Designing a minibinder for a bacterial GCN5-related N-acetyltransferase

The target is a bacterial GCN5-related N-acetyltransferase.

Target sequence: MLVGMEPFEIIKAESSHIPDLCKLLEILFSQEEEFCPDRSKQEAGLRMIIENPDTGFVLAALKHGSIVGMVNILFTVSTALGARVALLEDLIVRPEERRKGIGKGLITEASRCAKQAGCMRLTLLTDGANTTAHHFYQKNGFSYSNMQIFRKLL

Starting binder: SRRRRKTYRLQAWRVKDEDGKTVYDFSFVIEREDENGKPRWLQQELTDEQYEQVKAQLEELAAERKAAGKPVSLTLEPVSPNLEELSLTFDDDQ

A model of the two together, with the target as the first chain:
């Protein structure tokens, strides 16, 4: 039945995957000037999601048995919708594996899983200057939101 | 689970090319459960020709199962404004 291009597999991540997921997060965070990689914090954060299904879930993309991509989904609630909604976080694909459908696959299955969990909306935050990422998300069903983000460190 | 539910999903994504022209990207997904009942999704991008071949195979499989009196679900849904999906679901007898 499969007829061409090199396949990959998506799974729901388990605690045994945390070390490899941390390696992916280190790639992402080392490229961010506002964040320094911290293995123990990243591991703790992943465990809080993976080991607590009401918090969200993590999907991993596998190729030849190795994790080549991931996405985090975090659940919350919208009083406006009267329903569960989700934040999409930490979408990353290894640089050498990009533009091969892995990001699209991760978003598609994450959206389906979130909908099955009762979510009525997915929201993500992305760098306003990264037009390539904006185009990618628009192709995958996201629309620009006119809301602005304010943060306060506690 | 003792019964292994399997779902094939054939996806047609409506996208814009470099010139702004609407074109389609096609994908094939096999959704199944592993030995522990956890979902796995095998993903593959398809060419236009592969899309038509897979579509015909899914329709034939659904017809064969229906003719044999076996449970099967074949549905075509607009999953989102940019995604149309043909889904074939059945209980794998393995």

All structures and outcomes here come from computed models of the binding interface, and none is measured.

The first candidate replaces Q with N at binder position 11 and W with N at position 13, and predicted binding is essentially unchanged. Both sit in the binder's first strand. W13 lies against the target's helical K104 and T108, whereas N13 only grazes target K139 and N140; position 11 is marginal either way. Binder V15 gains contact with target K139, while binder R40 stops resting against target E9. The W13 ring appears dispensable, or its loss is offset. The starting design remains the incumbent, the best so far, from which each candidate is made.

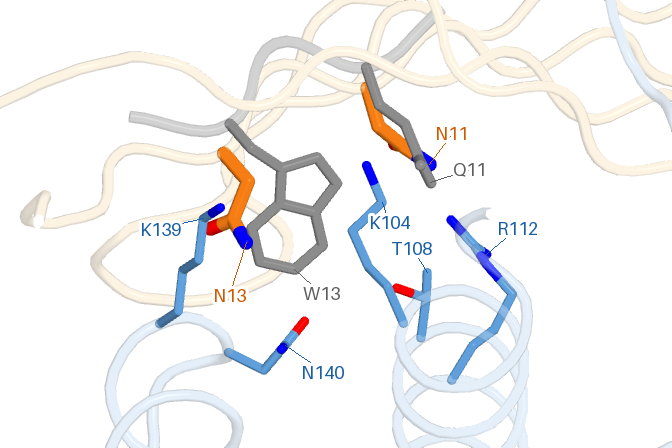
Q to N at 11 and W to N at 13 near target K104, T108, K139 and N140, with old side chains gray, new ones orange and target residues blue. Throughout, dashed lines are the polar contacts of just the one model drawn; the text follows the consensus of the predictions, so the two can differ.

With R to K at position 40 and Q to K at position 50, computed binding drops sharply. In the incumbent, R40 of the third strand lies along target E9 and I11 and forms a salt bridge with E9, while Q50 of the first helix hydrogen-bonds to the backbone of target V3. Lysine keeps arginine's charge but lacks its flat, multidentate tip, which may matter. The candidate cannot be placed reliably, so its own contacts are unknown, and it is discarded.

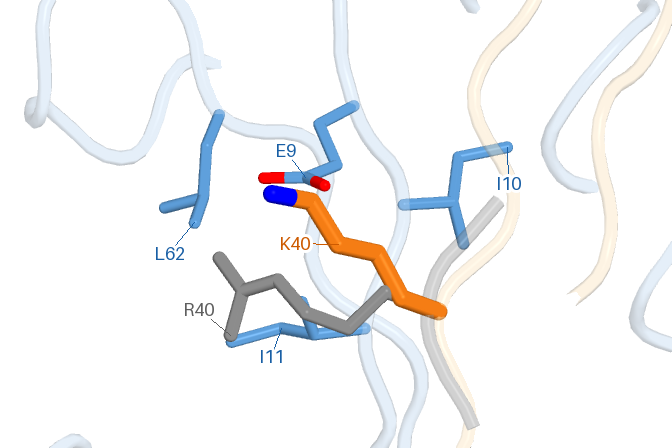
R to K at 40, laid onto the incumbent's pose, with target E9, I10 and I11.

Replacing Q with V at position 50 and L with P at position 58 makes predicted binding much weaker. Valine cannot supply the side-chain hydrogen bond to target V3. Binder L58 has no lasting contact with the target, but proline lacks a backbone NH and could disrupt the helix it sits in. Either might explain why no dependable complex emerges.

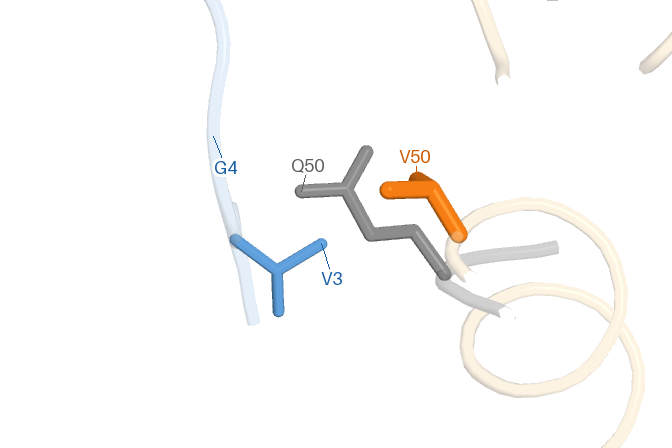
Q to V at 50, laid onto the incumbent's pose, with target V3 and G4.

The next candidate carries W to F at position 41 and V to I at position 54, and predicted binding is greatly reduced. Binder W41 pairs its backbone with target I10, touches target I10, I11, K12, E109 and C113, and hydrogen-bonds to E109. Phenylalanine is smaller and has no side-chain donor, a plausible cost. Helical V54 makes no consistent target contact, though an effect on the binder's fold cannot be excluded. The binding geometry is left uncertain.

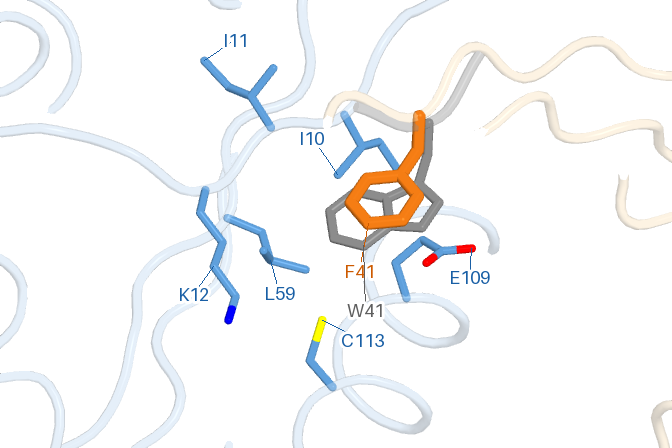
W to F at 41, with target I10, I11, K12, E109 and C113.

Computed binding falls steeply with R to E at position 9 and L to V at position 42. Binder R9 rests against target R112 despite their like charges, so glutamate looks attractive on paper. Binder L42, in the third strand, only brushes target P7, F8 and E9. The candidate has no trustworthy pose, and the old contacts do not explain the loss.

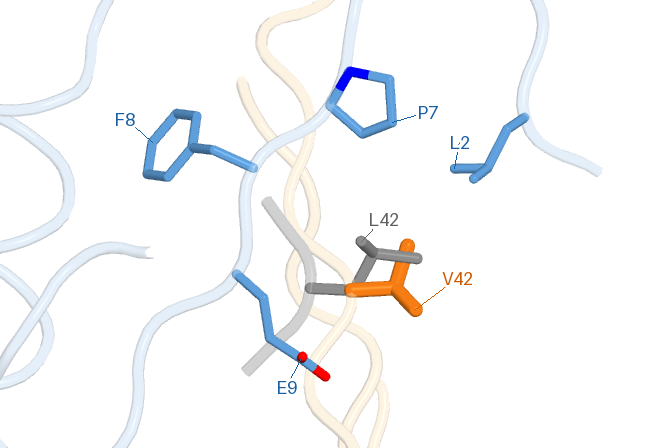
L to V at 42, laid onto the incumbent's pose, with target P7, F8 and E9.

Pairing W to F at position 41 with Q to M at position 43 weakens predicted binding. Binder Q43 pairs its backbone with target F8, touches target F8 and I10 and, like W41, hydrogen-bonds to target E109. Neither new side chain can donate to that carboxylate. This may be the cause, although the complex is too uncertain to show it.

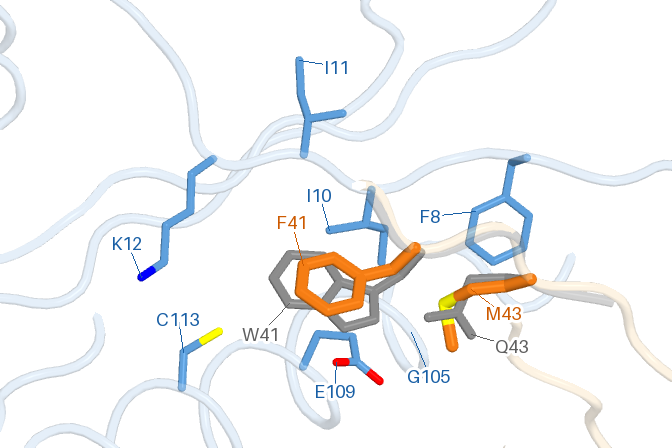
W to F at 41 and Q to M at 43, with target F8, I10, E109 and C113.

After E to K at position 31 and E to Y at position 85, computed binding goes far down. Binder E85, in the fifth strand, forms a salt bridge with target R112, and E31, in the second, lies at the edge of the same arginine's reach. Removing both acids and adding a positive charge probably makes this patch unwelcoming to R112. No reliable pose is found, and the starting design still stands.

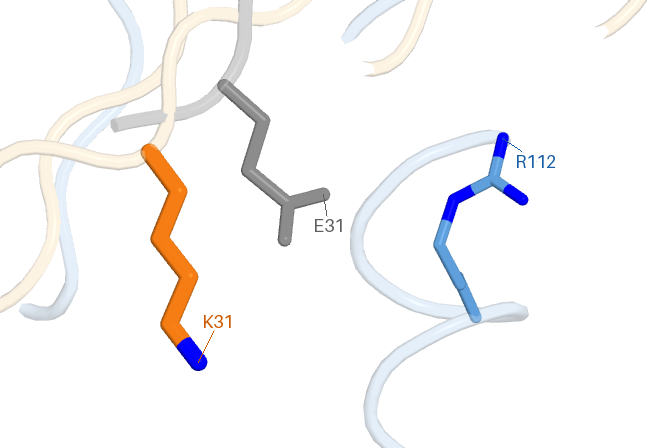
E to K at 31, laid onto the incumbent's pose, with target R112.

With W to Y at position 41 and Q to W at position 43, predicted binding is stronger. Both residues keep their backbone pairing with the target strand. Binder Y41 covers less than tryptophan did, touching target I10 and E109 without the hydrogen bond to E109. Binder W43 keeps the glutamine's contacts, including its bond to E109, and also reaches the target helix at K104, G105 and T108. Nearby, binder Q44 gains contact with target G4 and P7, while W13 leaves target T108.

Glycine's lack of a side chain leaves room on a helix face, and a broad indole seems well suited to covering G105 while donating to E109. The smaller ring at 41 may help accommodate it, but neither replacement is tested alone. Both are carried forward in the new incumbent.

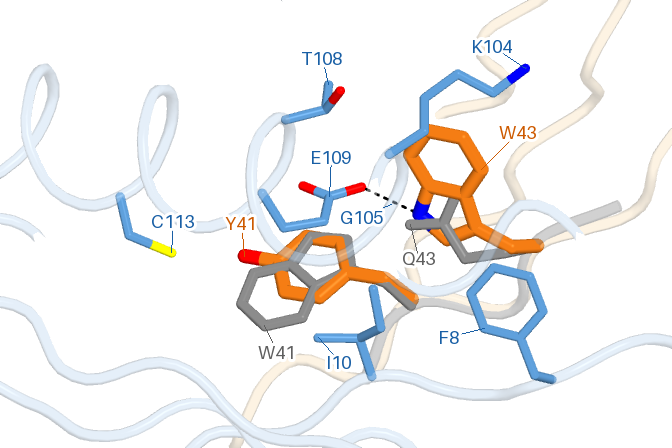
W to Y at 41 and Q to W at 43, with target F8, I10, G105, T108 and E109.

Predicted binding is much reduced by W to Y at position 43 together with Q to D at position 44. Tyrosine has a smaller ring and puts its donor elsewhere, so it may not span the target's strand and helix as W43 does. Binder Q44 now touches target L2, G4 and P7 and hydrogen-bonds to the backbone of target V3 and G4. Aspartate offers no side-chain donor and brings a charge to this loop. Without a credible pose, these remain inferences.

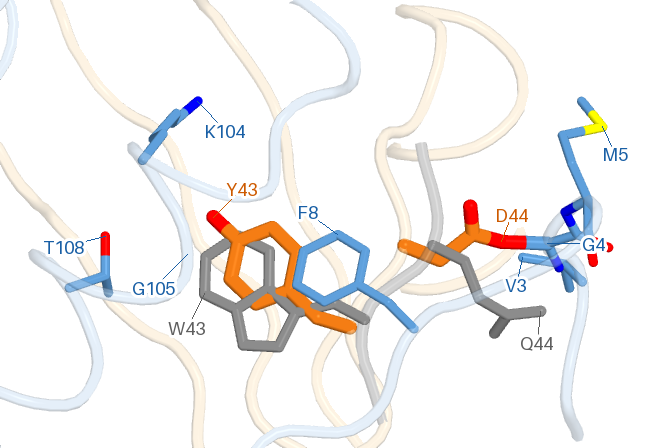
W to Y at 43 and Q to D at 44, with target V3, G4, F8, G105 and T108.

Another candidate returns W to Q at position 43 and replaces Q with V at position 57; computed binding goes down heavily. Helical Q57 only skims target M1, so the lost indole is the likelier cause. Glutamine served at 43 beside W41, but beside Y41 it leaves neither position with a tryptophan. The model settles on no clear arrangement.

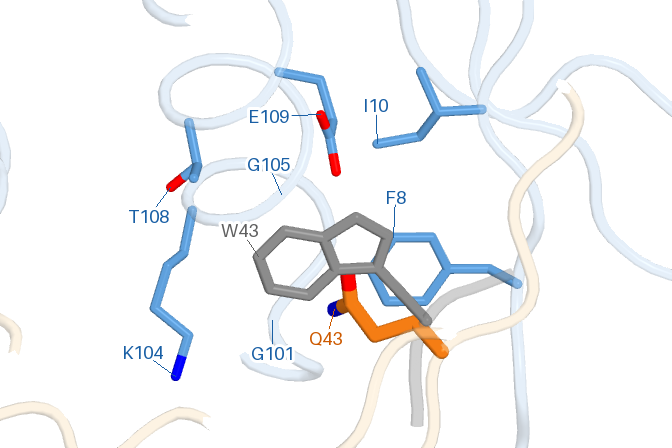
W to Q at 43, laid onto the incumbent's pose, with target F8, I10, G105 and E109.

Replacing L with N at position 42 and E with F at position 85 leaves predicted binding far weaker. In this incumbent, binder L42 touches target L2, a hydrophobic contact poorly suited to asparagine. Phenylalanine cannot keep the salt bridge from E85 to target R112. The pose is unresolved, and the two costs cannot be separated.

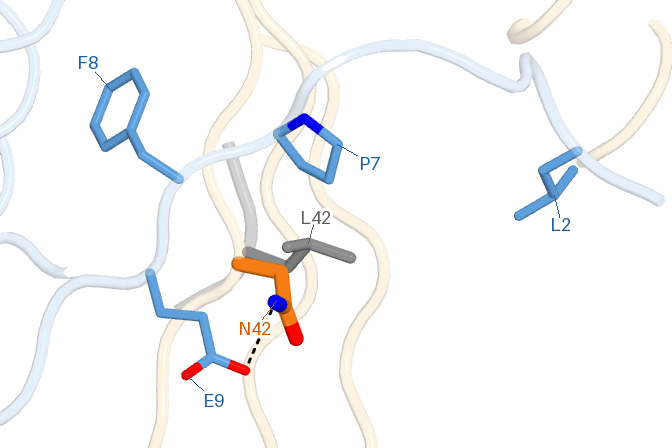
L to N at 42, with target L2, P7, F8 and E9.

For L to Q at position 46 with Q to Y at position 57, computed binding is sharply lower. Binder L46, in the third strand, rests against target V3, and a polar amide is probably a poorer partner for valine. Tyrosine adds bulk where Q57 scarcely meets target M1. The uncertain complex does not reveal which matters.

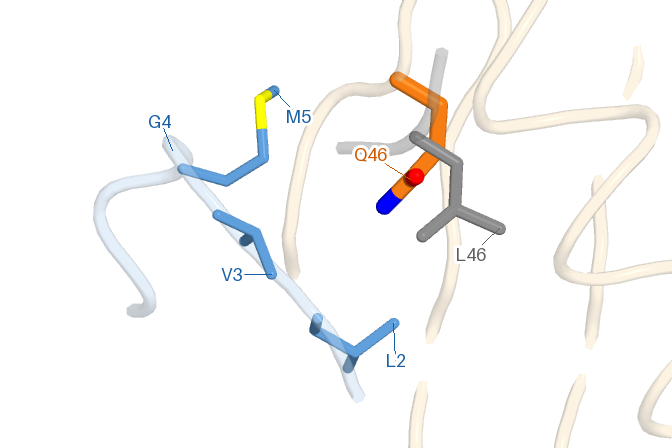
L to Q at 46, with target L2, V3, G4 and M5.

Q to G at position 44 and Y to K at position 51 together cause a large fall in computed binding. Glycine removes the side chain that meets the target's N-terminal loop and may loosen the binder's third strand. Helical Y51 has no persistent target contact, so any effect there is probably indirect. Again the binder finds no convincing placement.

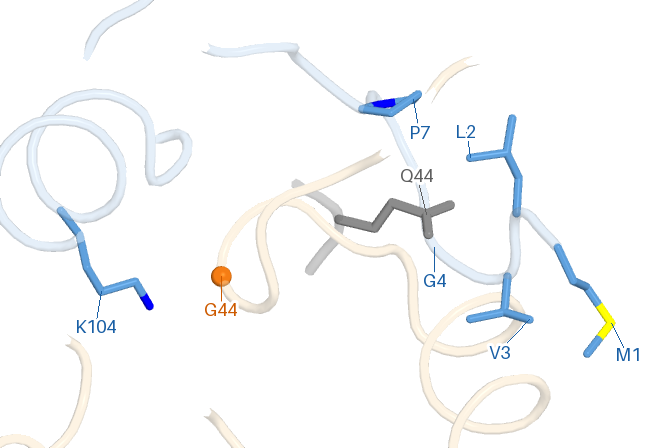
Q to G at 44, laid onto the incumbent's pose, with target L2, V3, G4 and P7.

With R to I at position 9 and K to N at position 16, predicted binding is strongly reduced. These first-strand replacements remove the arginine lying against target R112 and a lysine that hardly reaches target K139. Easing like-charge repulsion might be expected to help, yet the pose is lost, and the contacts offer no clear reason.

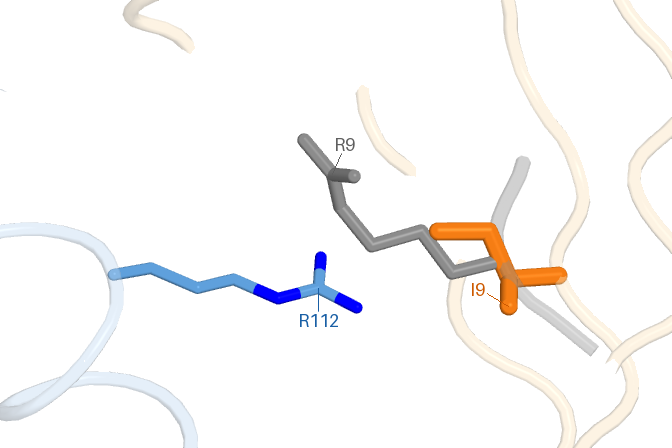
R to I at 9, with target R112.

R to I at position 9 appears again, now with R to D at position 40, and predicted binding is far weaker. Aspartate puts a negative charge where binder R40 forms its salt bridge with target E9, so repulsion is plausible, though no reliable structure confirms it. Glutamate and isoleucine at binder position 9 have both accompanied large losses, hinting that arginine is useful there despite the charge of target R112.

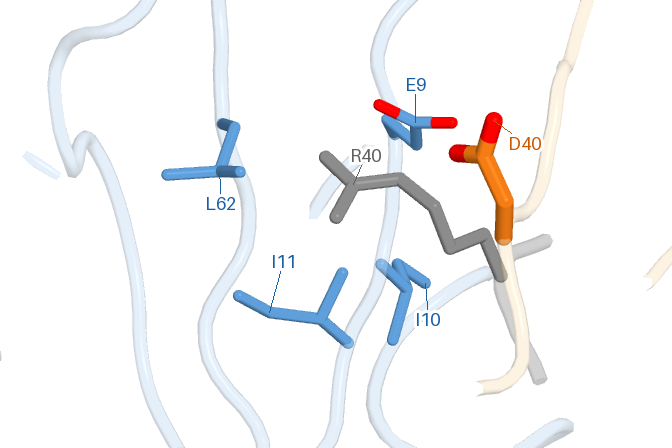
R to D at 40, laid onto the incumbent's pose, with target E9, I10 and I11.

Computed binding goes down steeply with I to W at position 30 and W to Y at position 43. Binder I30, in the second strand, is only just in touch with target M1, and tryptophan could crowd its neighbors. The complex is again ill-defined. A repeated loss with Y43 suggests that an aromatic ring alone is not enough there, although a second replacement accompanies it each time.

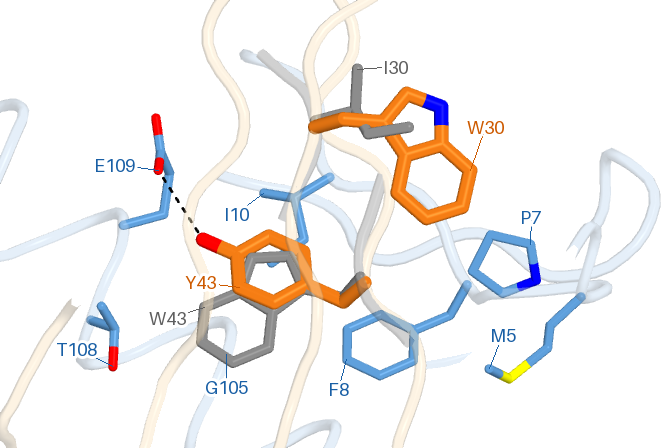
I to W at 30 and W to Y at 43, with target F8, I10, G105 and E109.

Replacing F with L at position 28 and Q with S at position 44 improves predicted binding. In the second strand, binder F28 only grazes target M1, whereas L28 settles against target L2. Binder S44 keeps contact with target G4 and P7, but both it and binder L42 lose touch with target L2. That leucine thus changes partners, perhaps fitting better beside the smaller residues. Unlike aspartate or glycine, serine also retains a neutral side-chain donor near the loop's backbone. The credit belongs to the pair, and this candidate becomes the incumbent.

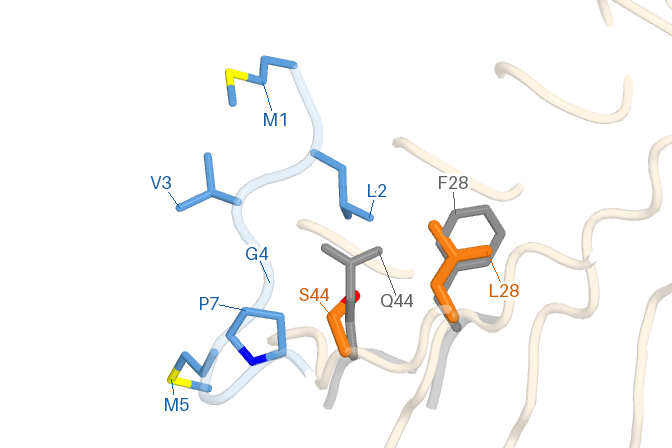
F to L at 28 and Q to S at 44, with target M1, L2, G4 and P7.

With K to N at position 38 and L to M at position 61, computed binding goes up. Position 38, in the third strand, only brushes target E14 before and after, and helical M61 makes a faint new contact with target M1. The clearer changes lie elsewhere: binder R9 gains a salt bridge with target E109, and binder E31 gains one with target R112. These may account for the improvement, but the contacts do not show how the replacements bring them about. Both replacements are kept.

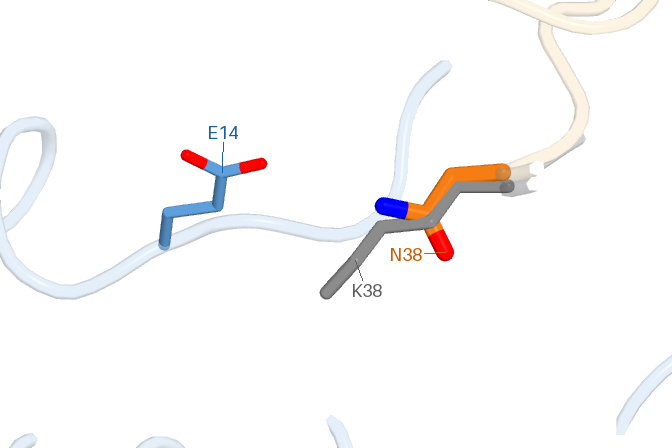
K to N at 38, with target E14.

This candidate is the best overall, with a confidently modelled interface and much stronger predicted binding than the starting design. It carries L28, N38, Y41, W43, S44 and M61.

Final binder: SRRRRKTYRLQAWRVKDEDGKTVYDFSLVIEREDENGNPRYLWSELTDEQYEQVKAQLEEMAAERKAAGKPVSLTLEPVSPNLEELSLTFDDDQ

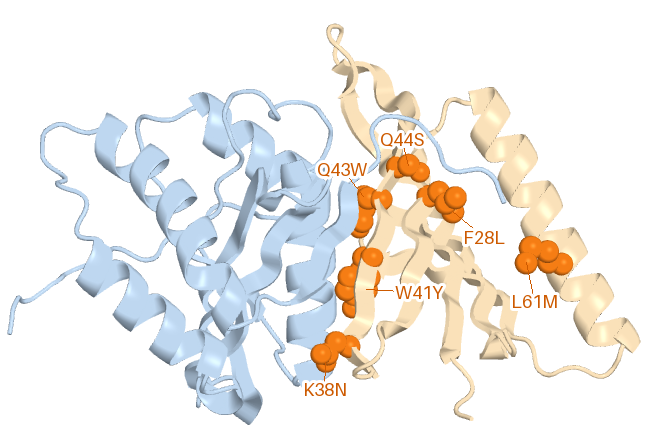
The final complex, with the target pale blue, the binder pale orange and side chains that differ from the start as orange spheres.

The predictions favor a binder whose third strand pairs with the target's backbone, joining binder Y41, W43 and E45 to target I10, F8 and M5 respectively. With tyrosine at 41, they favor tryptophan at 43, which covers target F8, I10, G105 and T108 and hydrogen-bonds to E109. Beside it, a small neutral donor suits position 44, where serine bonds to the backbone of target G4. Hydrophobic residues at binder positions 28, 42 and 46 appear to suit the target's N-terminal loop.

Around this core, the models favor arginines at binder positions 32 and 40 for target E9, arginine at 9 for target E109, and glutamates at 31 and 85 for target R112. Binder W13 touches target K104 but seems more negotiable. Because every candidate changes a pair of residues, the cautions are provisional: the predictions disfavor phenylalanine at 41, giving up W43, aspartate or glycine at 44, removing the charged partners, and replacing Q50 or putting proline in its helix.